User: How does a minibinder grip a surface where leucines and a tyrosine lie among acidic and basic side chains? It has to cover nonpolar atoms without stranding nearby charges. The target is a NUDIX domain-containing protein from Oceanospirillum.

Target: MSRERIAALPVRKRKNRADEICLVTSRQHGYWMIPMGKKERKLSKADVARLEAYEEAGVLGTLSRRKCFAVNTCSGKKGKKRSVIIYPMKVRNILKRWPEKRERKRCWIPVKKLKKYLADKTLAKAISKQLI

Starting binder: MKIPSSSLEGNLRIMRQYAEEYDKSKSKDGKAFFASMLGFMYLVALKRHPTKKNKEKITKLYLELKPN

Structure prediction before any mutation:
Amino acid sequence: MSRERIAALPVRKRKNRADEICLVTSRQHGYWMIPMGKKERKLSKADVARLEAYEEAGVLGTLSRRKCFAVNTCSGKKGKKRSVIIYPMKVRNILKRWPEKRERKRCWIPVKKLKKYLADKTLAKAISKQLI
Amino acid sequence: MKIPSSSLEGNLRIMRQYAEEYDKSKSKDGKAFFASMLGFMYLVALKRHPTKKNKEKITKLYLELKPN
């Protein structure tokens, strides 16, 4: 039982501005994170990533399976080691209602601010490196 | 108690939301996108809940919601 997590990295293009990343707060402690969850035996990892983006962040889009990447990190300050498989997503729709709206905040930040916002600094560093 | 989004009832709720977004979309491209998301969620629900009874319930709802 590896501590593997499957994440979506929602990226929206902005006219005449830097691309932005969607972050959500964790349920219990309110830390900023990217949408992610556990693998599901009956679903592909890409399908899990699409579902987590919708369920947690209310975001729909297209994934690039060729551009997915893995980050070995620790969850939070006291978390255990985990591997996060990240699927970049080109955002197509941002919904006003979604399953976890009442449990999570959502924000859009430029890539350069990831280290400031994302609680997992190892993850922020890896994502920044991959997107530049 | 909150209904988990991966449960049968949670998946049916998501299908209904995609159909709502389809109806609310004013462009041909937006309608096409939400029709595809409804189809995607239909297949996901079938994979997650594969008993004959659940598949019948999921398919009945999909046929009610899908665009003509």

Expert: Each mutant is compared with the reference, the best design so far. All structures and binding changes here are computed predictions, not measurements.

User: Is the F40H mutant a poorer binder than the starting design?

Expert: No, it is predicted to be about equivalent, so the reference stays. F40, on binder helix 2, rests against target D47, R50 and L51. Histidine meets target E40, L43 and L51 in a different pose.

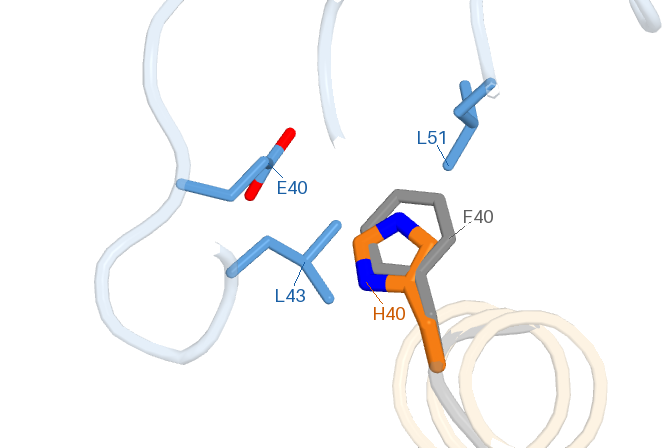
F40H, with the old binder overlaid on the new pose, shows the old side chain in gray, the new in orange and target E40, L43 and L51 in blue. Only one of the repeated predictions is pictured each time, with dashes for its possible hydrogen bonds; the discussion ignores those that don't recur across predictions.

User: Does Y18F weaken binding?

Expert: No, it greatly strengthens predicted binding and is carried forward. Both rings, on helix 1, contact target Y54 and L60. Removing the hydroxyl may spare the cost of burying a polar group against that nonpolar patch.

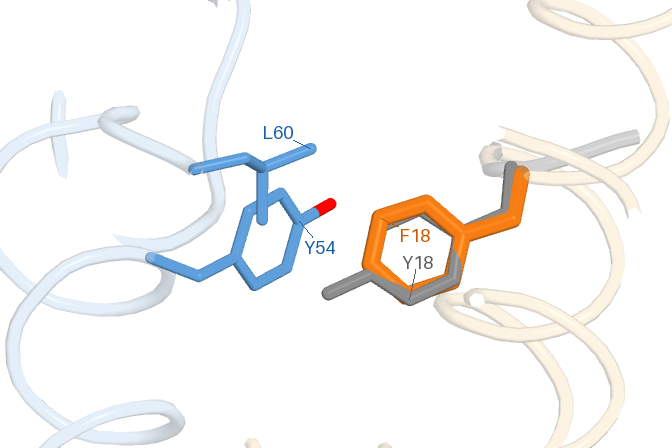
Y18F is shown with target Y54 and L60.

User: What happens if we go with F40I?

Expert: Predicted binding gets far weaker, and no reliable pose emerges. Branched isoleucine may be unable to mimic a flat ring lying against target D47, R50 and L51.

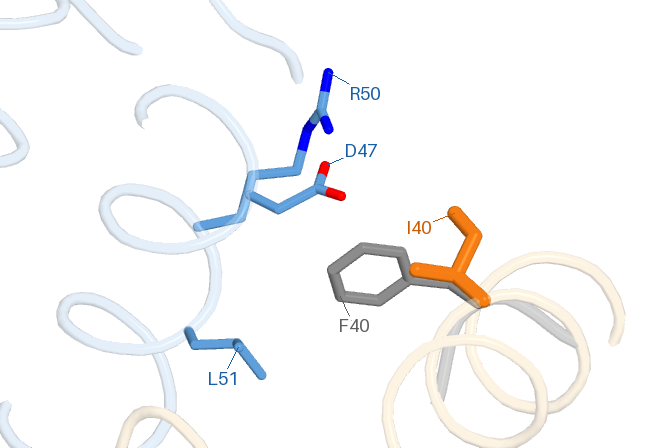
F40I is overlaid on the earlier pose beside target D47, R50 and L51.

User: Is R48N a poorer binder than the reference?

Expert: Yes, it is predicted to be far poorer. R48, on helix 2, forms salt bridges with target E40 and E55. The mutant's placement is uncertain, but short, polar asparagine may cover too little surface here.

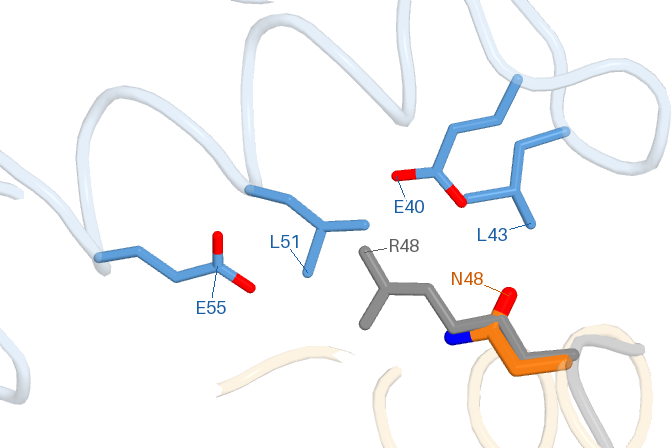
R48N is overlaid on the earlier pose near target E40, L43, L51 and E55.

User: Does K2M weaken binding?

Expert: No, modelled binding looks unaffected, and K2 stays. This loop lysine only grazes target R102, while methionine rests on target E103 without evident benefit.

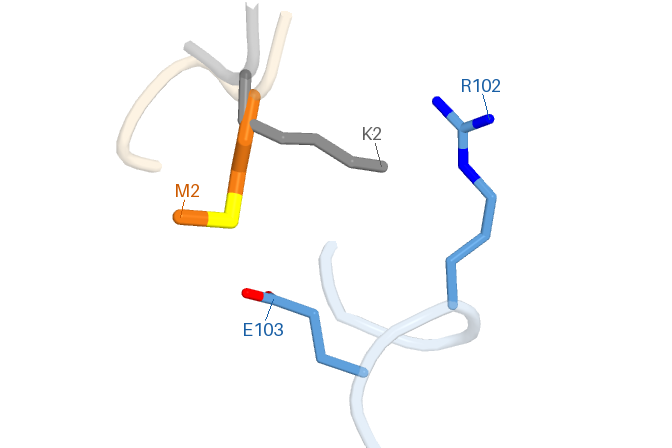
K2M is shown with target R102 and E103.

User: What happens with F40L and K47R together?

Expert: Predicted binding falls sharply. In the reference, F40 covers target D47, R50 and L51, while K47, also on helix 2, touches target L43. The mutant has no dependable pose, and neither replacement can be blamed alone.

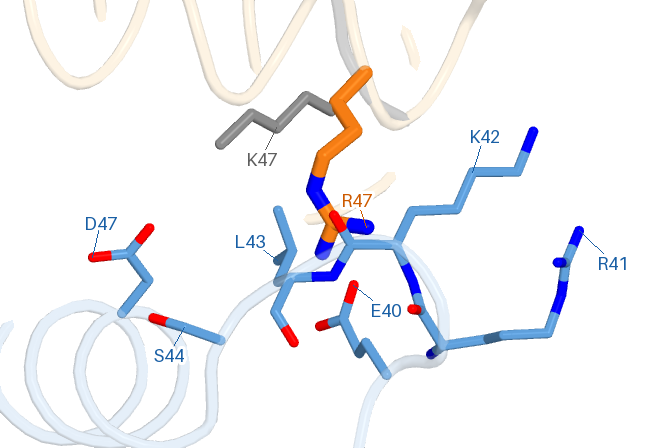
K47R is overlaid on the earlier pose near target E40, K42, L43 and D47.

User: Is R48W a poorer binder?

Expert: Yes, far poorer in the prediction. Tryptophan cannot form arginine's salt bridges with target E40 and E55, and its rigid bulk may fit badly, though there is no trustworthy pose to confirm that.

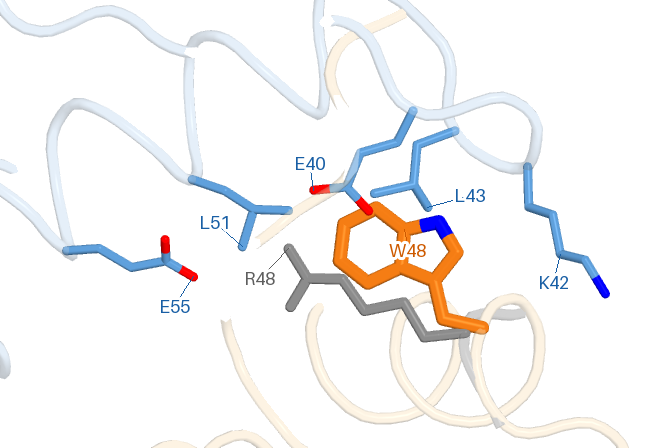
R48W is overlaid on the earlier pose near target E40, L43 and E55.

User: Does V44L weaken binding?

Expert: Yes, predicted binding drops steeply. V44, on helix 2, nestles against target L43 and L51. The mutant cannot be placed reliably; perhaps the longer leucine overfills that space.

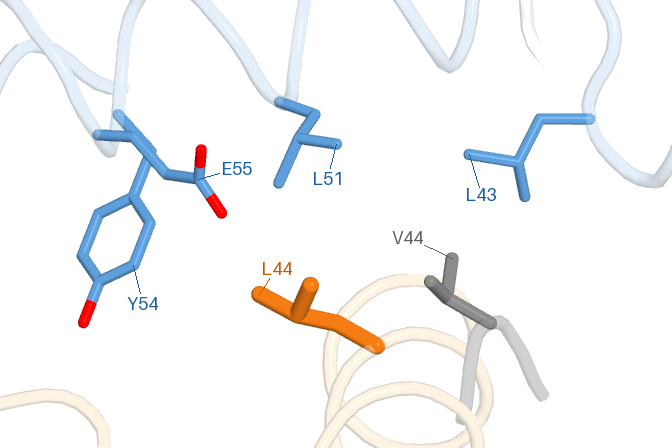
V44L is shown with target L43, L51, Y54 and E55.

User: What happens with S5Y plus K47D?

Expert: Predicted binding gets weaker. In the binder's loop, Y5 keeps serine's hydrogen bond to target E55 and adds one to E100. Binder D47 trades target L43 for a salt bridge with R41, but sits near target E40, which loses its bridge to binder R48. Repulsion may contribute, though the replacements are not separated.

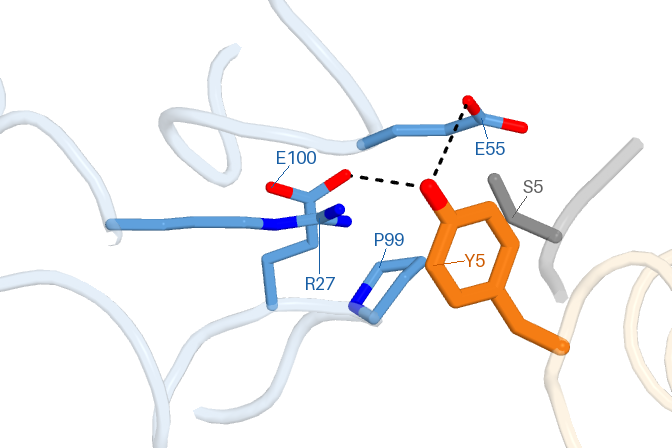
S5Y is shown with target R27, E55, P99 and E100.

User: Is F40W a poorer binder than the reference?

Expert: No, it is predicted to be better, and joins Y18F in the reference. Tryptophan still lies against target R50 and L51 and adds a hydrogen bond to target D47, which also gains a salt bridge with binder K47. A ring bearing an NH donor plausibly suits this partly charged patch.

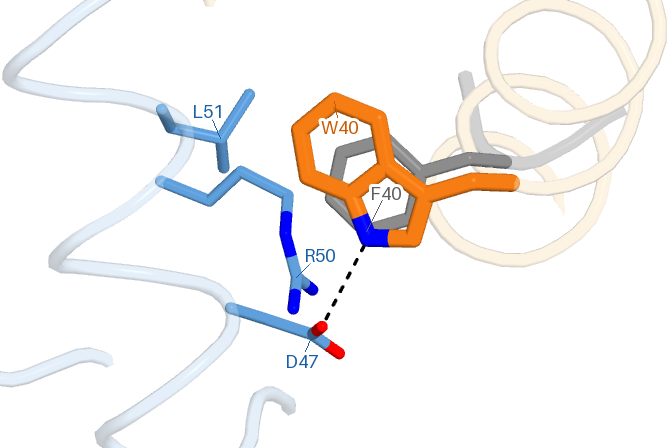
F40W is shown with target D47, R50 and L51.

User: Does W40K weaken binding?

Expert: Yes, by a large predicted margin. Lysine pairs with target D47 but approaches positive R50 and gives up L51. The pose shifts, and binder I14 and Q17 lose interactions with target Y54. The new salt bridge apparently cannot offset repulsion and the missing ring.

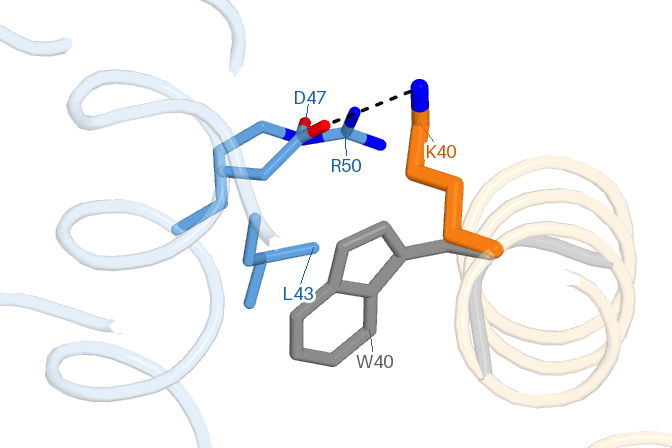
W40K, with the old binder overlaid on the new pose, appears beside target L43, D47 and R50.

User: What happens if we go with K2Q and R48Y?

Expert: Computed binding gets much weaker. Q2 loses the salt bridge that K2 now makes with target E103. Y48 hydrogen-bonds to target E55 but forfeits arginine's contacts with E40 and L43. Since position 2 tolerates methionine, tyrosine is the likelier cause, though it is not isolated.

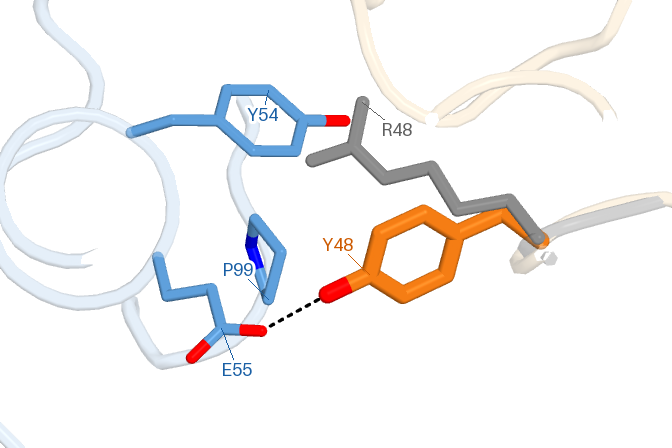
R48Y, with the old binder overlaid on the new pose, appears beside target Y54, E55 and P99.

User: Is the mutant with F34W and W40D a poorer binder?

Expert: Yes, it is expected to be far poorer. W34, on helix 2, keeps target L60 and N93 and adds L95. D40 forms a salt bridge with target R50 but loses the bond to D47 and the packing against L51. Losing that ring may matter, as with F40I, but F34W could contribute.

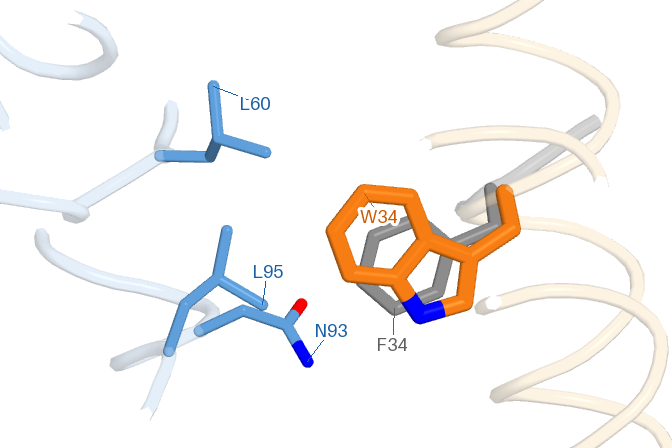
F34W is shown with target L60, N93 and L95.

User: Do E20M and F34I weaken binding?

Expert: No, predicted binding looks unaffected, and neither is kept. M20, on helix 1, loses the salt bridge to target R97, and I34 only brushes target L60 and N93. Binder F33 gains target T62, which may compensate.

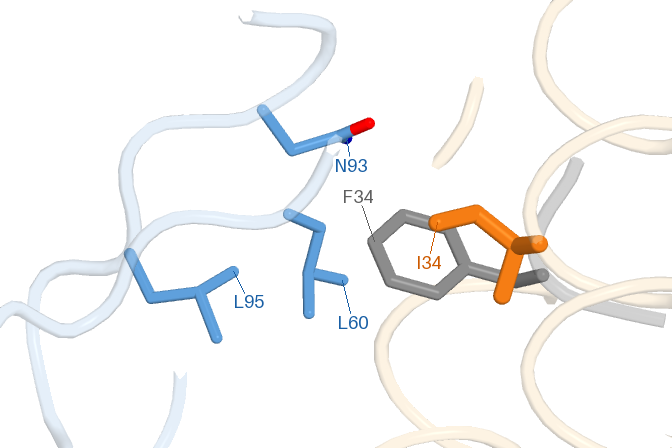
F34I is shown with target L60, N93 and L95.

User: What happens with Q17H?

Expert: Nothing really; modelled binding is roughly unchanged, so Q17 stays. On helix 1, glutamine hydrogen-bonds to target Y54 and the R97 backbone. Histidine keeps the Y54 bond and leans against R97, apparently an even trade.

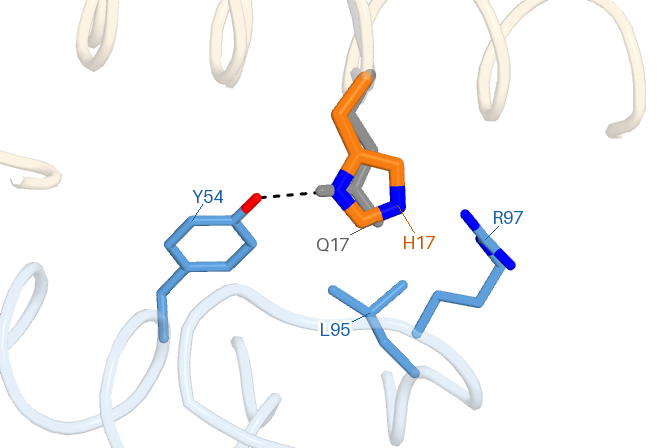
Q17H is shown with target Y54, L95 and R97.

User: Is S5H a poorer binder?

Expert: No, it is predicted to be equivalent, and the reference stands. Serine touches target E55; histidine also reaches P99 and hydrogen-bonds to E100. The contacts do not explain why this brings no gain.

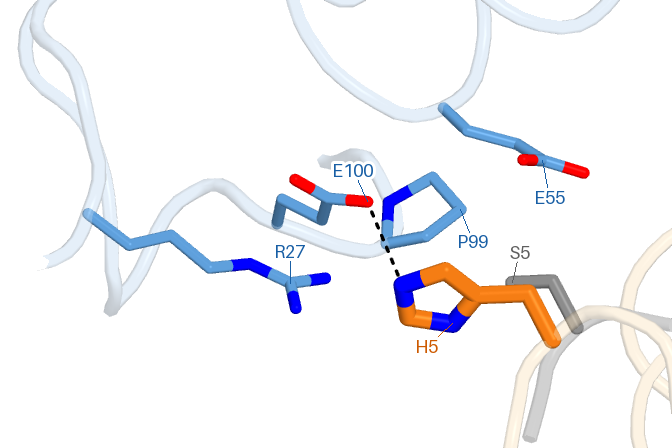
S5H is shown with target R27, E55, P99 and E100.

User: Do S5T and F34M weaken binding?

Expert: No, they strengthen predicted binding, and both enter the reference. T5 adds a hydrogen bond to target E55 and contact with P99. M34 keeps target L60 but releases N93, while binder F33 gains target T62. Either replacement, or both, could be responsible.

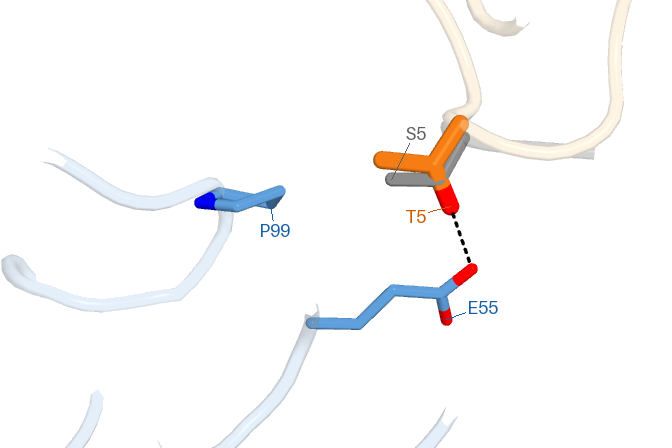
S5T is shown with target E55 and P99.

User: What happens if we go with D29Q and R48I?

Expert: Predicted binding is roughly unchanged, and neither is kept. Q29, on helix 2, loses a salt bridge with target R92. I48 loses the bridge to target E40 but retains L43 contact and a backbone hydrogen bond to target K42. This suggests that fit at position 48 matters more than charge.

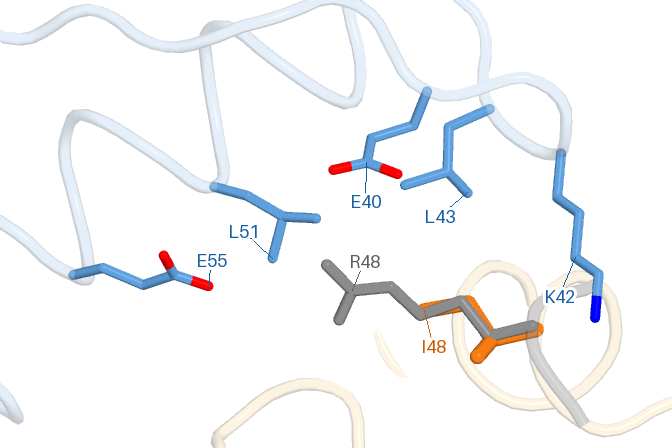
R48I is shown with target E40, K42 and L43.

User: Which design is best overall?

Expert: The one carrying S5T, Y18F, F34M and F40W. Its interface is confidently modelled, and it is predicted to bind far better than the start.

Its sequence: MKIPTSSLEGNLRIMRQFAEEYDKSKSKDGKAFMASMLGWMYLVALKRHPTKKNKEKITKLYLELKPN

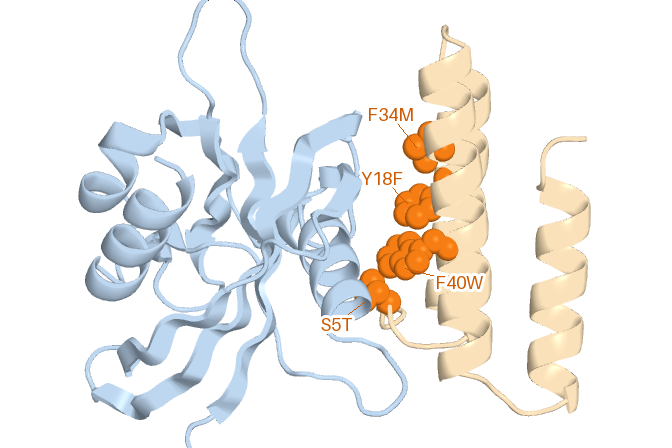
The final complex shows the target in pale blue, the binder in pale orange and the replaced side chains as orange spheres.

User: What does this target want from a binder?

Expert: The predictions favor well-fitted rings at two binder positions: phenylalanine over tyrosine at 18, against target Y54 and L60, and an aromatic at 40, preferably tryptophan, covering target R50 and L51 while bonding to D47. Binder I14 and F33 extend the packing, and position 17 accepts glutamine or histidine as a partner for target Y54. Binder T5 and M34 are favored as a pair.

Beside target L43, they favor compact valine at binder position 44 and arginine at 48, with isoleucine tolerated there alongside D29Q. Salt bridges from binder positions 2, 20 and 29 look dispensable. The predictions argue against aliphatic or charged residues at 40, leucine at 44, and asparagine or bulky aromatics at 48.